# Antibody Fv substitutions against an Amycolatopsis PE domain-containing protein

Target, a PE domain-containing protein from Amycolatopsis: MATGGADPAGSGFAMDAAGLTAVIRLWEDQLAQVVADGREIEEILAVFRAPGTDPASVEYAAAGADSLRTLREQNESMRRYVQDYLGRLRTARDRTVEADRANADLGRLR

Starting Fv, numbered sequentially along each chain: VH: EVQLLESGGGLVQPGGSLRLSCAASGLTFSIRLSTWVRQAPGKGLEWVSGILVRLSITYYADSVKGRFTISRDNSKNTLYLQMNSLRAEDTAVYYCAKEDKRDFTLDYWGQGTLVTVSS VL: DIQMTQSPSSLSASVGDRVTITCRSSQGIYSYLAWYQQKPEKAPQSLIYAASILASGVPSRFSGSGSGTDFTLTISNLQPEDFATYYCQQFKVPTRTFGGGTKVEIK

The predicted pose of the binder on its target:
């Protein structure tokens, strides 16, 4: 139980650098999936066409395209959220690493 | 490990034709897009053509549309680029590169084959 | 096609330096951007995908940022093996255009 980790109530639910690295990897996997989903939406939009030329087919395709564009926007919002959250996690990990180094250096000073 | 090996490059006169091949070995289940990328001597990378593996939809850079045809033979696990009406500006090293389903990046590259178009 | 513009076209740096390379797209591409490293007479290798996710095995001194039209690759604590040419590539549309490249040379 190092001095930096001596508060189990605070440290037991706060993550050390290794724990933050593991969480970062999990969220990187989520970001990867969100990006993959966004690319699938773009590929569908690139080939989406009306099944016929009658007014009902054209109107149905337009509604479908609008739904896909809405899904694209929702996907981009999720990607932005996850990427921003990853940024905060990486900052927290970097601060934890620097704090651990500073404490180790102080422990060697007598 | 996925390995890609290009072949079919060489010297050809303007207006000529060549067919490039890219043989793939290893586990290729995860490939989404197979592409050709070229690099003229001393220049940057240029995306040339791609084929979506599952849907067999083909795409071309404007600079090669109507002259180049991408195709593949699943039984031989081979990607092709048929290049017709070749021009001096088509001179380049041609890379076969393949995109993984998960990250949409070109994770697998061959070593390239040189095409020289010169009179 | 979406045009990708990299800057600078070349730069000189020393081991230990921090270098920054920029990439700009002619239209919005969200975060559908990849970075590649190419050493002389070798095929390119993936560095970064989705603007900010390190490819497997890439050292943490590499980082990427940006979305929309403006993107940045940063190499902190430059190492001898990092002297190479770097390319961005958009994957928003099927015609996966590359940037013009940035050559990083030893000072």
């Amino acid at each position: 139980m190092a001095t930096g980790g001596a508060d189990p109530a605070g440290s037991g639910f706060a993550m050390d650098a290794a724990g933050l690295t593991a969480v970062i990897r999990l969220w990187e996997d989520q970001l990867a999936q969100v990006v993959a989903d966004g690319r699938e939406i773009e590929e569908i939009l690139a080939v989406f066409r009306a099944p016929g030329t009658d007014p009902a087919s054209v109107e149905y395709a337009a509604a479908g395209a609008d739904s896909l564009r809405t899904l694209r926007e929702q996907n981009e919002s999720m990607r932005r959220y996850v990427q921003d959250y990853l940024g905060r996690l990486r900052t927290a990990r970097d601060r934890t690493v620097e704090a651990d180094r500073a404490n180790a250096d102080l422990g060697r000073l007598r | 490990e996925v390995q890609l090996l290009e072949s079919g490059g060489g010297l050809v006169q303007p207006g000529g034709s060549l067919r490039l091949s890219c043989a793939a070995s290893g586990l290729t289940f995860s490939i989404r897009l197979s592409t050709w990328v070229r690099q003229a001597p001393g220049k940057g990378l240029e995306w040339v053509s791609g084929i979506l593996v599952r849907l067999s939809i083909t795409y071309y850079a404007d600079s090669v549309k109507g002259r180049f045809t991408i195709s593949r033979d699943n039984s031989k696990n081979t990607l092709y680029l048929q290049m017709n009406s070749l021009r001096a500006e088509d001179t380049a090293v041609y890379y076969c590169a393949k995109e993984d389903k998960r990250d949409f990046t070109l994770d697998y590259w061959g070593q390239g084959t040189l095409v020289t178009v010169s009179s | 096609d979406i045009q990708m513009t990299q800057s600078p076209s070349s730069l000189s740096a020393s081991v230990g330096d921090r270098v920054t390379i920029t990439c700009r797209s002619s239209q919005g591409i969200y975060s559908y951007l990849a970075w590649y490293q190419q050493k002389p007479e070798k095929a390119p290798q993936s560095l970064i995908y989705a603007a900010s996710i390190l490819a497997s095995g890439v050292p943490s001194r590499f980082s990427g940022s940006g979305s929309g039209t403006d993107f940045t690759l940063t190499i902190s604590n430059l190492q001898p093996e990092d002297f190479a040419t770097y390319y961005c590539q958009q994957f928003k549309v099927p015609t996966r255009t590359f940037g013009g490249g940035t050559k990083v040379e030893i000072k």

All structures and effects on binding reported here came from computation, not from experiment.

## VL F91D

VL F91D, in CDR-L3, was expected to leave binding about level with the starting design, which served as the first reference. F91 had rested against target V35 and R39, with a backbone hydrogen bond to R39. Aspartate kept the R39 contacts and added a salt bridge, but gave up V35. VH E99 also paired with R39, while VL S31 and K92 lost hydrogen bonds. Gains and losses apparently cancelled, and F91 stayed.

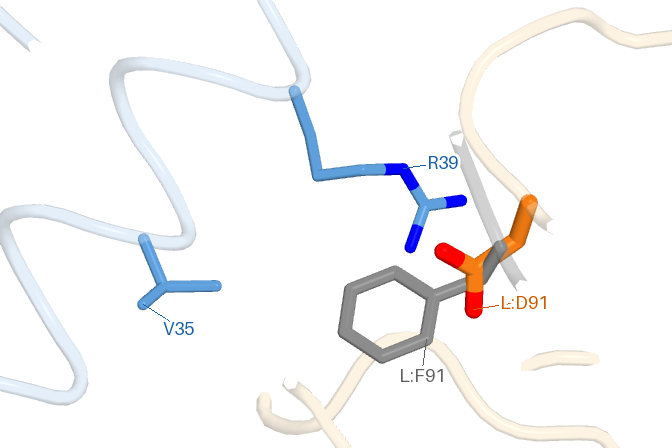
VL F91D beside target V35 and R39, with the old side chain gray, the new one orange and target residues blue. The close-ups each come from a single predicted structure, whose polar contacts are dashed; the discussion ignores those that don't recur across predictions.

## VL Y30R

The CDR-L1 substitution VL Y30R was expected to hurt and was dropped. Y30 had lain against target R72 and E76. The variant could not be placed reliably on the target, so its contacts were unknown. A flexible cation may be a poor replacement for a flat ring next to R72.

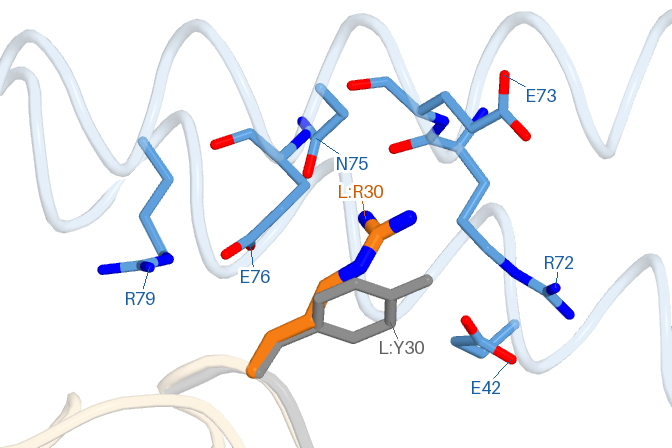
VL Y30R laid onto the earlier design's pose, with target E42, R72, E73, N75, E76 and R79.

## VL S31T

No real change in binding was predicted for VL S31T. This CDR-L1 serine had touched target R79 and hydrogen-bonded to both R79 and Q83. Threonine retains a hydroxyl and adds a methyl group, but the modelled complex was too uncertain to show whether those bonds survived. The reference was unchanged.

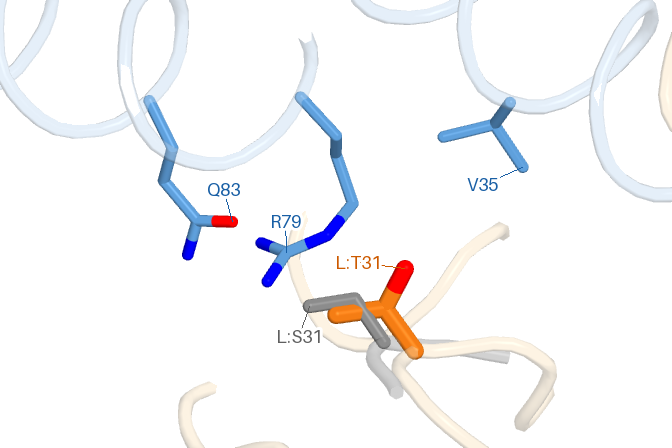
VL S31T with target V35, R79 and Q83.

## VL Y30F

VL Y30F was expected to be neutral and was not adopted. Phenylalanine preserves the ring that had met target R72 and E76, removing only the hydroxyl. No dependable binding geometry emerged, but the contrast with arginine suggested that the ring mattered more than its polar tip.

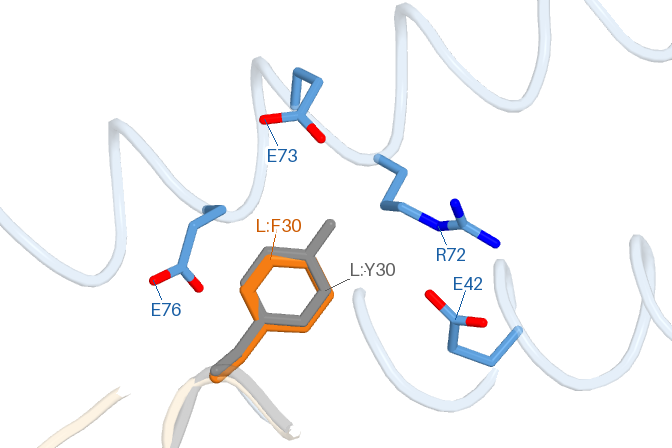
VL Y30F with target E42, R72, E73 and E76.

## VL K92Q

Replacing VL K92 with glutamine, K92Q, was expected to hurt, so lysine stayed. This CDR-L3 residue had hydrogen-bonded to target R39 through its backbone, which glutamine could also do, and the variant's placement was unresolved. The contacts therefore did not explain the result, although losing a positive charge near target E42 was a possible cause.

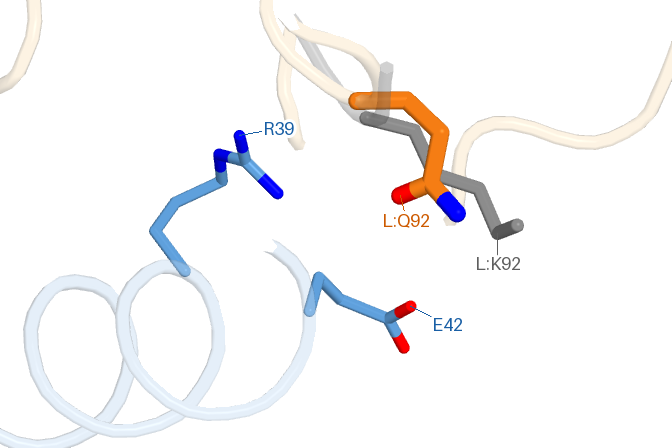
VL K92Q with target R39 and E42.

## VL F91L

VL F91L was also expected to hurt and was set aside. No trustworthy model showed what became of the contacts with target V35 and R39. An aromatic face can stack against arginine and a carboxylate can pair with it. Leucine offers neither, which may be why it fared worse than both phenylalanine and aspartate.

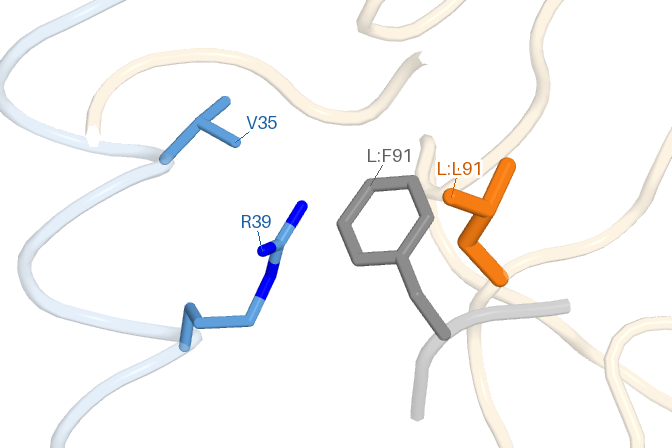
VL F91L with target V35 and R39.

## VH R32Q

In CDR-H1, VH R32Q was expected to hurt binding. R32 had formed salt bridges with target E40 and E43, neighbours on one face of a helix. The variant's orientation was uncertain, but neutral glutamine cannot form those ion pairs, a likely source of the loss. Arginine was retained.

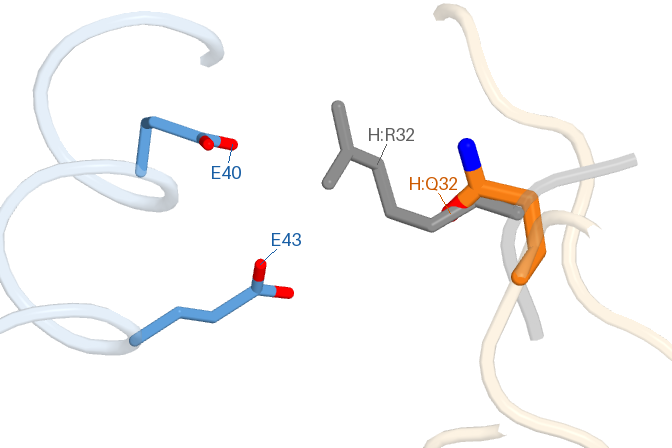
VH R32Q with target E40 and E43.

## VL S31A

VL S31A was expected to help and became the reference. Alanine remained against target R79 while giving up serine's hydrogen bonds to R79 and Q83. Elsewhere, VL K92 gained a salt bridge with target E42. Exposed hydrogen bonds often add little because water competes for the same partners. Since threonine had brought no gain, a small side chain without a hydroxyl may simply have settled better here.

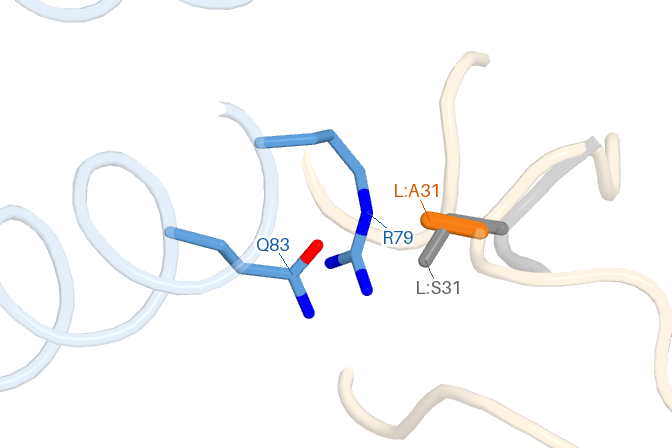
VL S31A with target R79 and Q83.

## VL S52W

The CDR-L2 substitution VL S52W was expected to make little difference. Serine had only grazed target L31, Q83 and R90. Tryptophan spread across L31, Q83, L86, G87 and R90, with a hydrogen bond to Q83 and a backbone hydrogen bond to R90. The broader footprint did not explain the flat result, and the substitution was not kept.

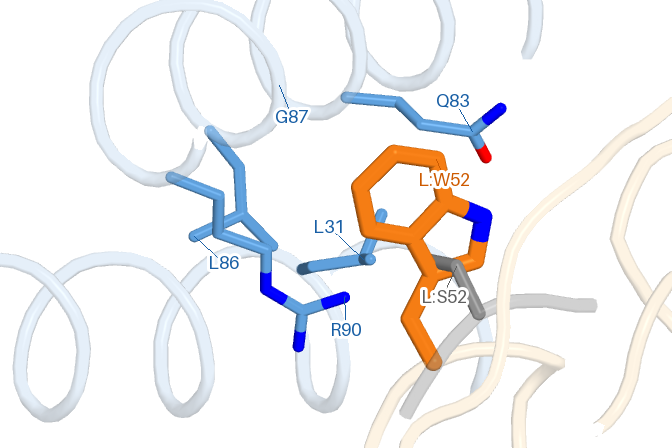
VL S52W with target L31, Q83, L86, G87 and R90.

## VL S52T

With VL S52T, predicted binding again held steady. Threonine settled against target Q83 in place of serine's glancing contacts, and VH L52, on the other chain, met target E43. In this reference the position seemed tolerant of added bulk without rewarding it, so serine remained.

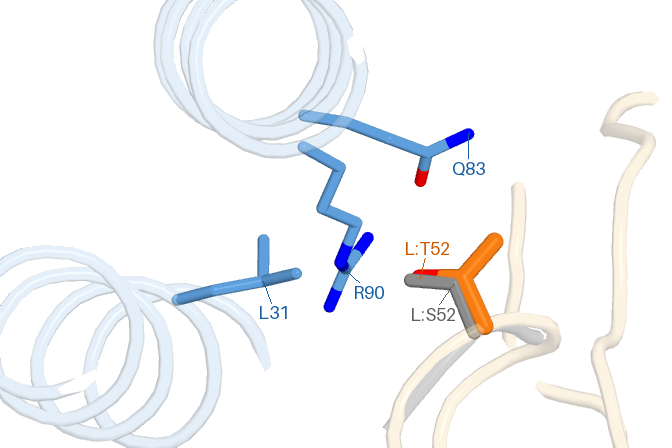
VL S52T with target L31, Q83 and R90.

## VH F104T

VH F104T, in CDR-H3, was expected to help and was carried forward with VL S31A. Threonine touched target A36 and R39, as phenylalanine had, but the surroundings shifted. VH R32 came against R39 despite their like charges, and VH L52 reached target E43. VL Y32 lost its contact with R39, and VL F91 lost its backbone hydrogen bond to it. The smaller side chain plausibly let VH sit closer to the helix.

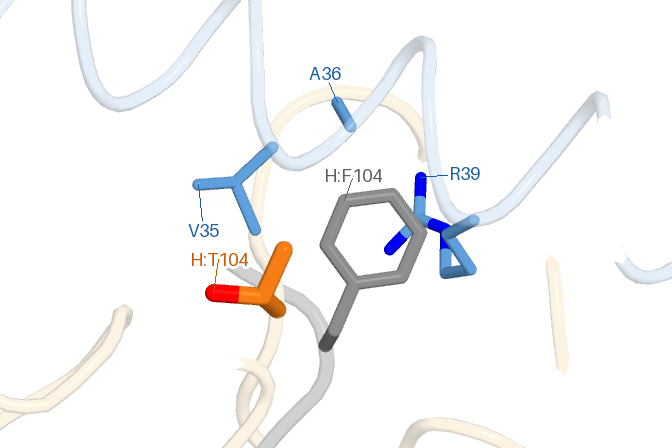
VH F104T with target V35, A36 and R39.

## VL Y30F on VL S31A + VH F104T

Retested on the updated reference, VL Y30F was once more expected to be neutral. This time the contacts could be read, and phenylalanine lay against target R72 and E76 just as tyrosine had. That supported the inference that the hydroxyl was dispensable. Y30 was left in place.

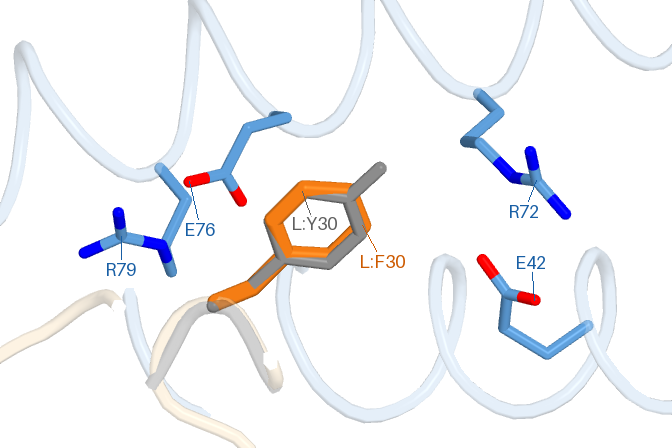
VL Y30F with target E42, R72, E76 and R79.

## VH S34L

VH S34L was expected to help, and this variant became the reference. Neither serine nor leucine at this CDR-H1 position had a lasting contact with the target. Elsewhere, VH D100 gained a backbone hydrogen bond to target R39, and VL S52 hydrogen-bonded to target R90. VH T104 reached target V35 as VL F91 withdrew from it. The effect was presumably indirect, perhaps through leucine filling space within the Fv and repositioning the loops.

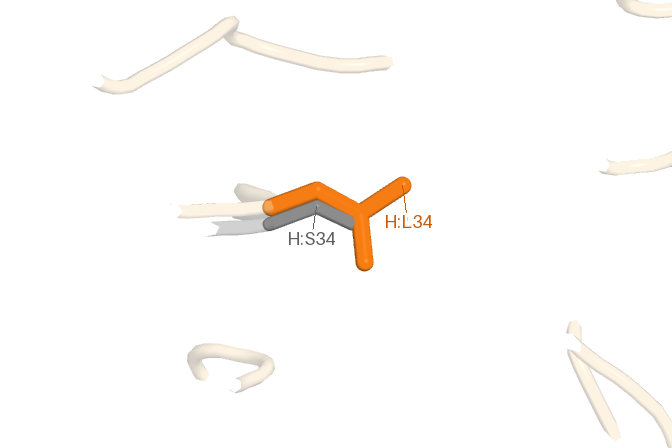
VH S34L, with no target residue close enough to be drawn.

## VL R96Y

Binding was expected to be essentially unchanged by VL R96Y, in CDR-L3. Arginine had formed a salt bridge with target E43 while sitting near the like charge of target R39. Tyrosine exchanged both for a hydrogen bond to R39. VH R54 picked up salt bridges with target E40 and E43, but VH D100 and K101 lost their backbone hydrogen bonds to R39, and VH T104 left target A36. The trade appeared even, and R96 stayed.

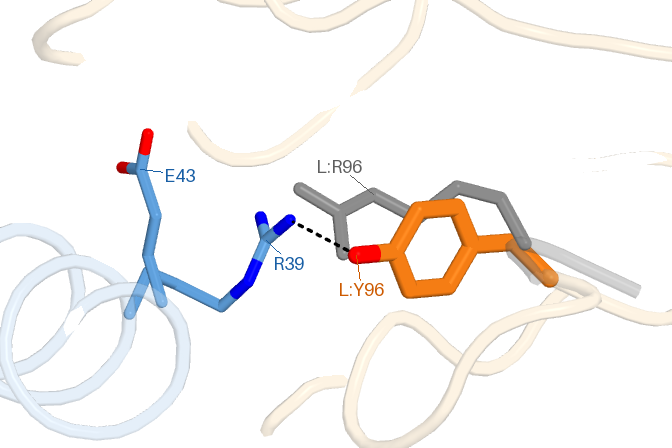
VL R96Y with target R39 and E43.

## VH R32G

VH R32G was expected to hurt and was discarded. Glycine made no persistent contact, forfeiting the salt bridges with target E40 and E43 and the contact with R39. VH D100 and K101 also lost their backbone hydrogen bonds to R39. Together with R32Q, this suggested that a positive charge facing the glutamates outweighed any repulsion from R39.

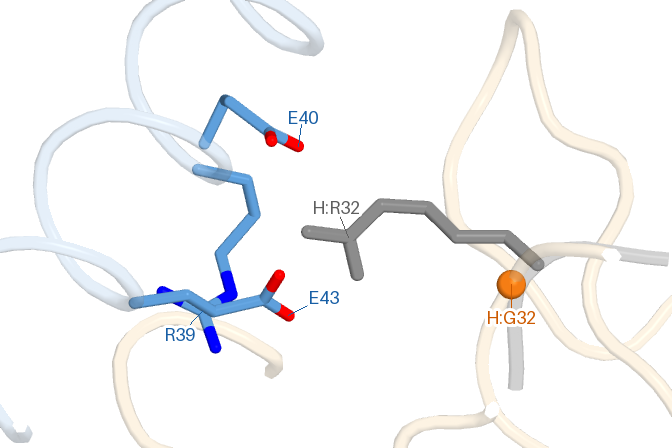
VH R32G with target R39, E40 and E43.

## VL S52N

For VL S52N, the expected effect was to hurt binding. In the current reference, serine hydrogen-bonded to target R90 through both side chain and backbone. Asparagine bonded to target Q83 instead, and framework residue VL G66 lost its backbone hydrogen bond to Q83. Losing this arrangement probably cost more than the new bond returned; the neutral tryptophan and threonine variants had been tested before it formed. Serine was kept.

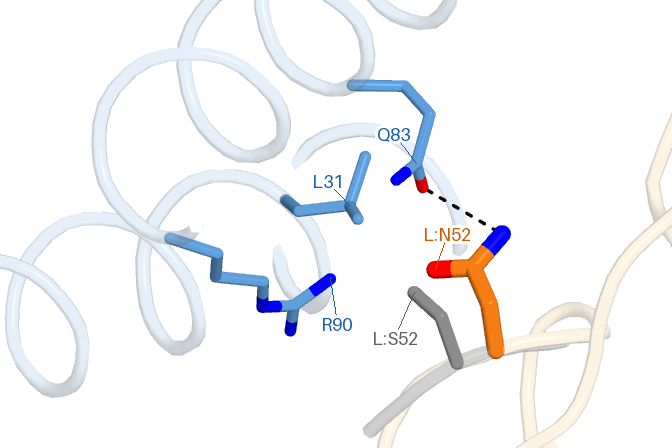
VL S52N with target L31, Q83 and R90.

## VH T104Y

VH T104Y was expected to hurt severely and was rejected. Tyrosine still touched target A36 and R39 but lost V35. VH E99 lost its salt bridge with R39, and VH R32 moved away from that residue. VL Y32 and F91 regained the R39 contacts they had made when position 104 was phenylalanine. Both aromatic residues thus fared worse than threonine, suggesting that a bulky ring held VH away from the helix.

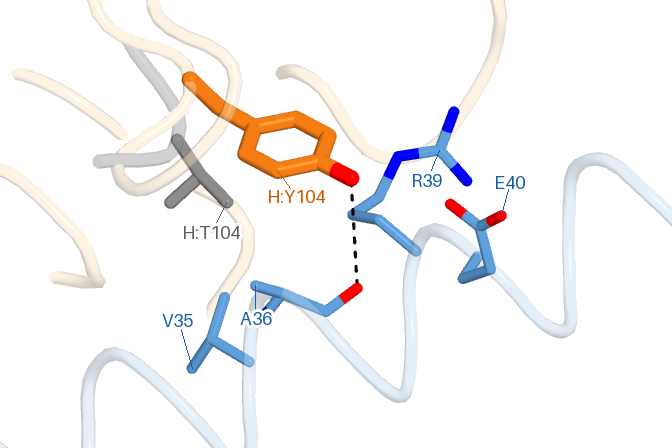
VH T104Y with target V35, A36, R39 and E40.

## The final design

The best design carried VH S34L + F104T and VL S31A. It was predicted to bind far better than the starting Fv, with moderate confidence in the modelled interface.

Final sequence: VH: EVQLLESGGGLVQPGGSLRLSCAASGLTFSIRLLTWVRQAPGKGLEWVSGILVRLSITYYADSVKGRFTISRDNSKNTLYLQMNSLRAEDTAVYYCAKEDKRDTTLDYWGQGTLVTVSS VL: DIQMTQSPSSLSASVGDRVTITCRSSQGIYAYLAWYQQKPEKAPQSLIYAASILASGVPSRFSGSGSGTDFTLTISNLQPEDFATYYCQQFKVPTRTFGGGTKVEIK

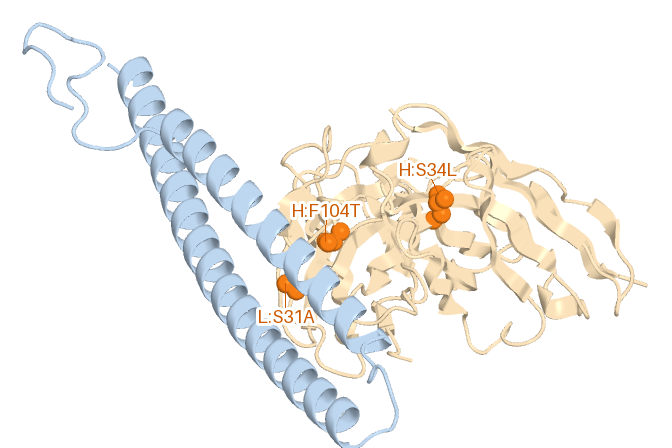
The final complex, with the target pale blue, the binder pale orange and side chains that differ from the start as orange spheres.

## What the predictions favored against this target

The modelled interface centred on target R39, which formed a salt bridge with VH E99 and hydrogen bonds with the backbone of VH D100 and K101. Nearby acids were met by positive side chains: target E40 and E43 by VH R32, E43 also by VL R96, and E42 by VL K92. The predictions favored keeping the charge at VH 32 and VL 92, whereas VL 96 also accepted tyrosine.

Against target V35, A36 and R39, they favored a compact threonine at VH 104, along with leucine at VH 34, away from direct contact. VL Y32, Y49, A50 and I53 covered the adjoining stretch around target L31, A32 and V35, although none of them was varied. Along target E76 to R90, the preferences were an aromatic ring at VL 30, alanine at VL 31 and serine retained at VL 52.

The predictions argued against aromatic bulk at VH 104, arginine at VL 30, leucine at VL 91 and asparagine at VL 52. A larger footprint or an extra salt bridge did not by itself improve predicted binding. The gains came from side chains that appeared to let the existing loops fit the target's helices better.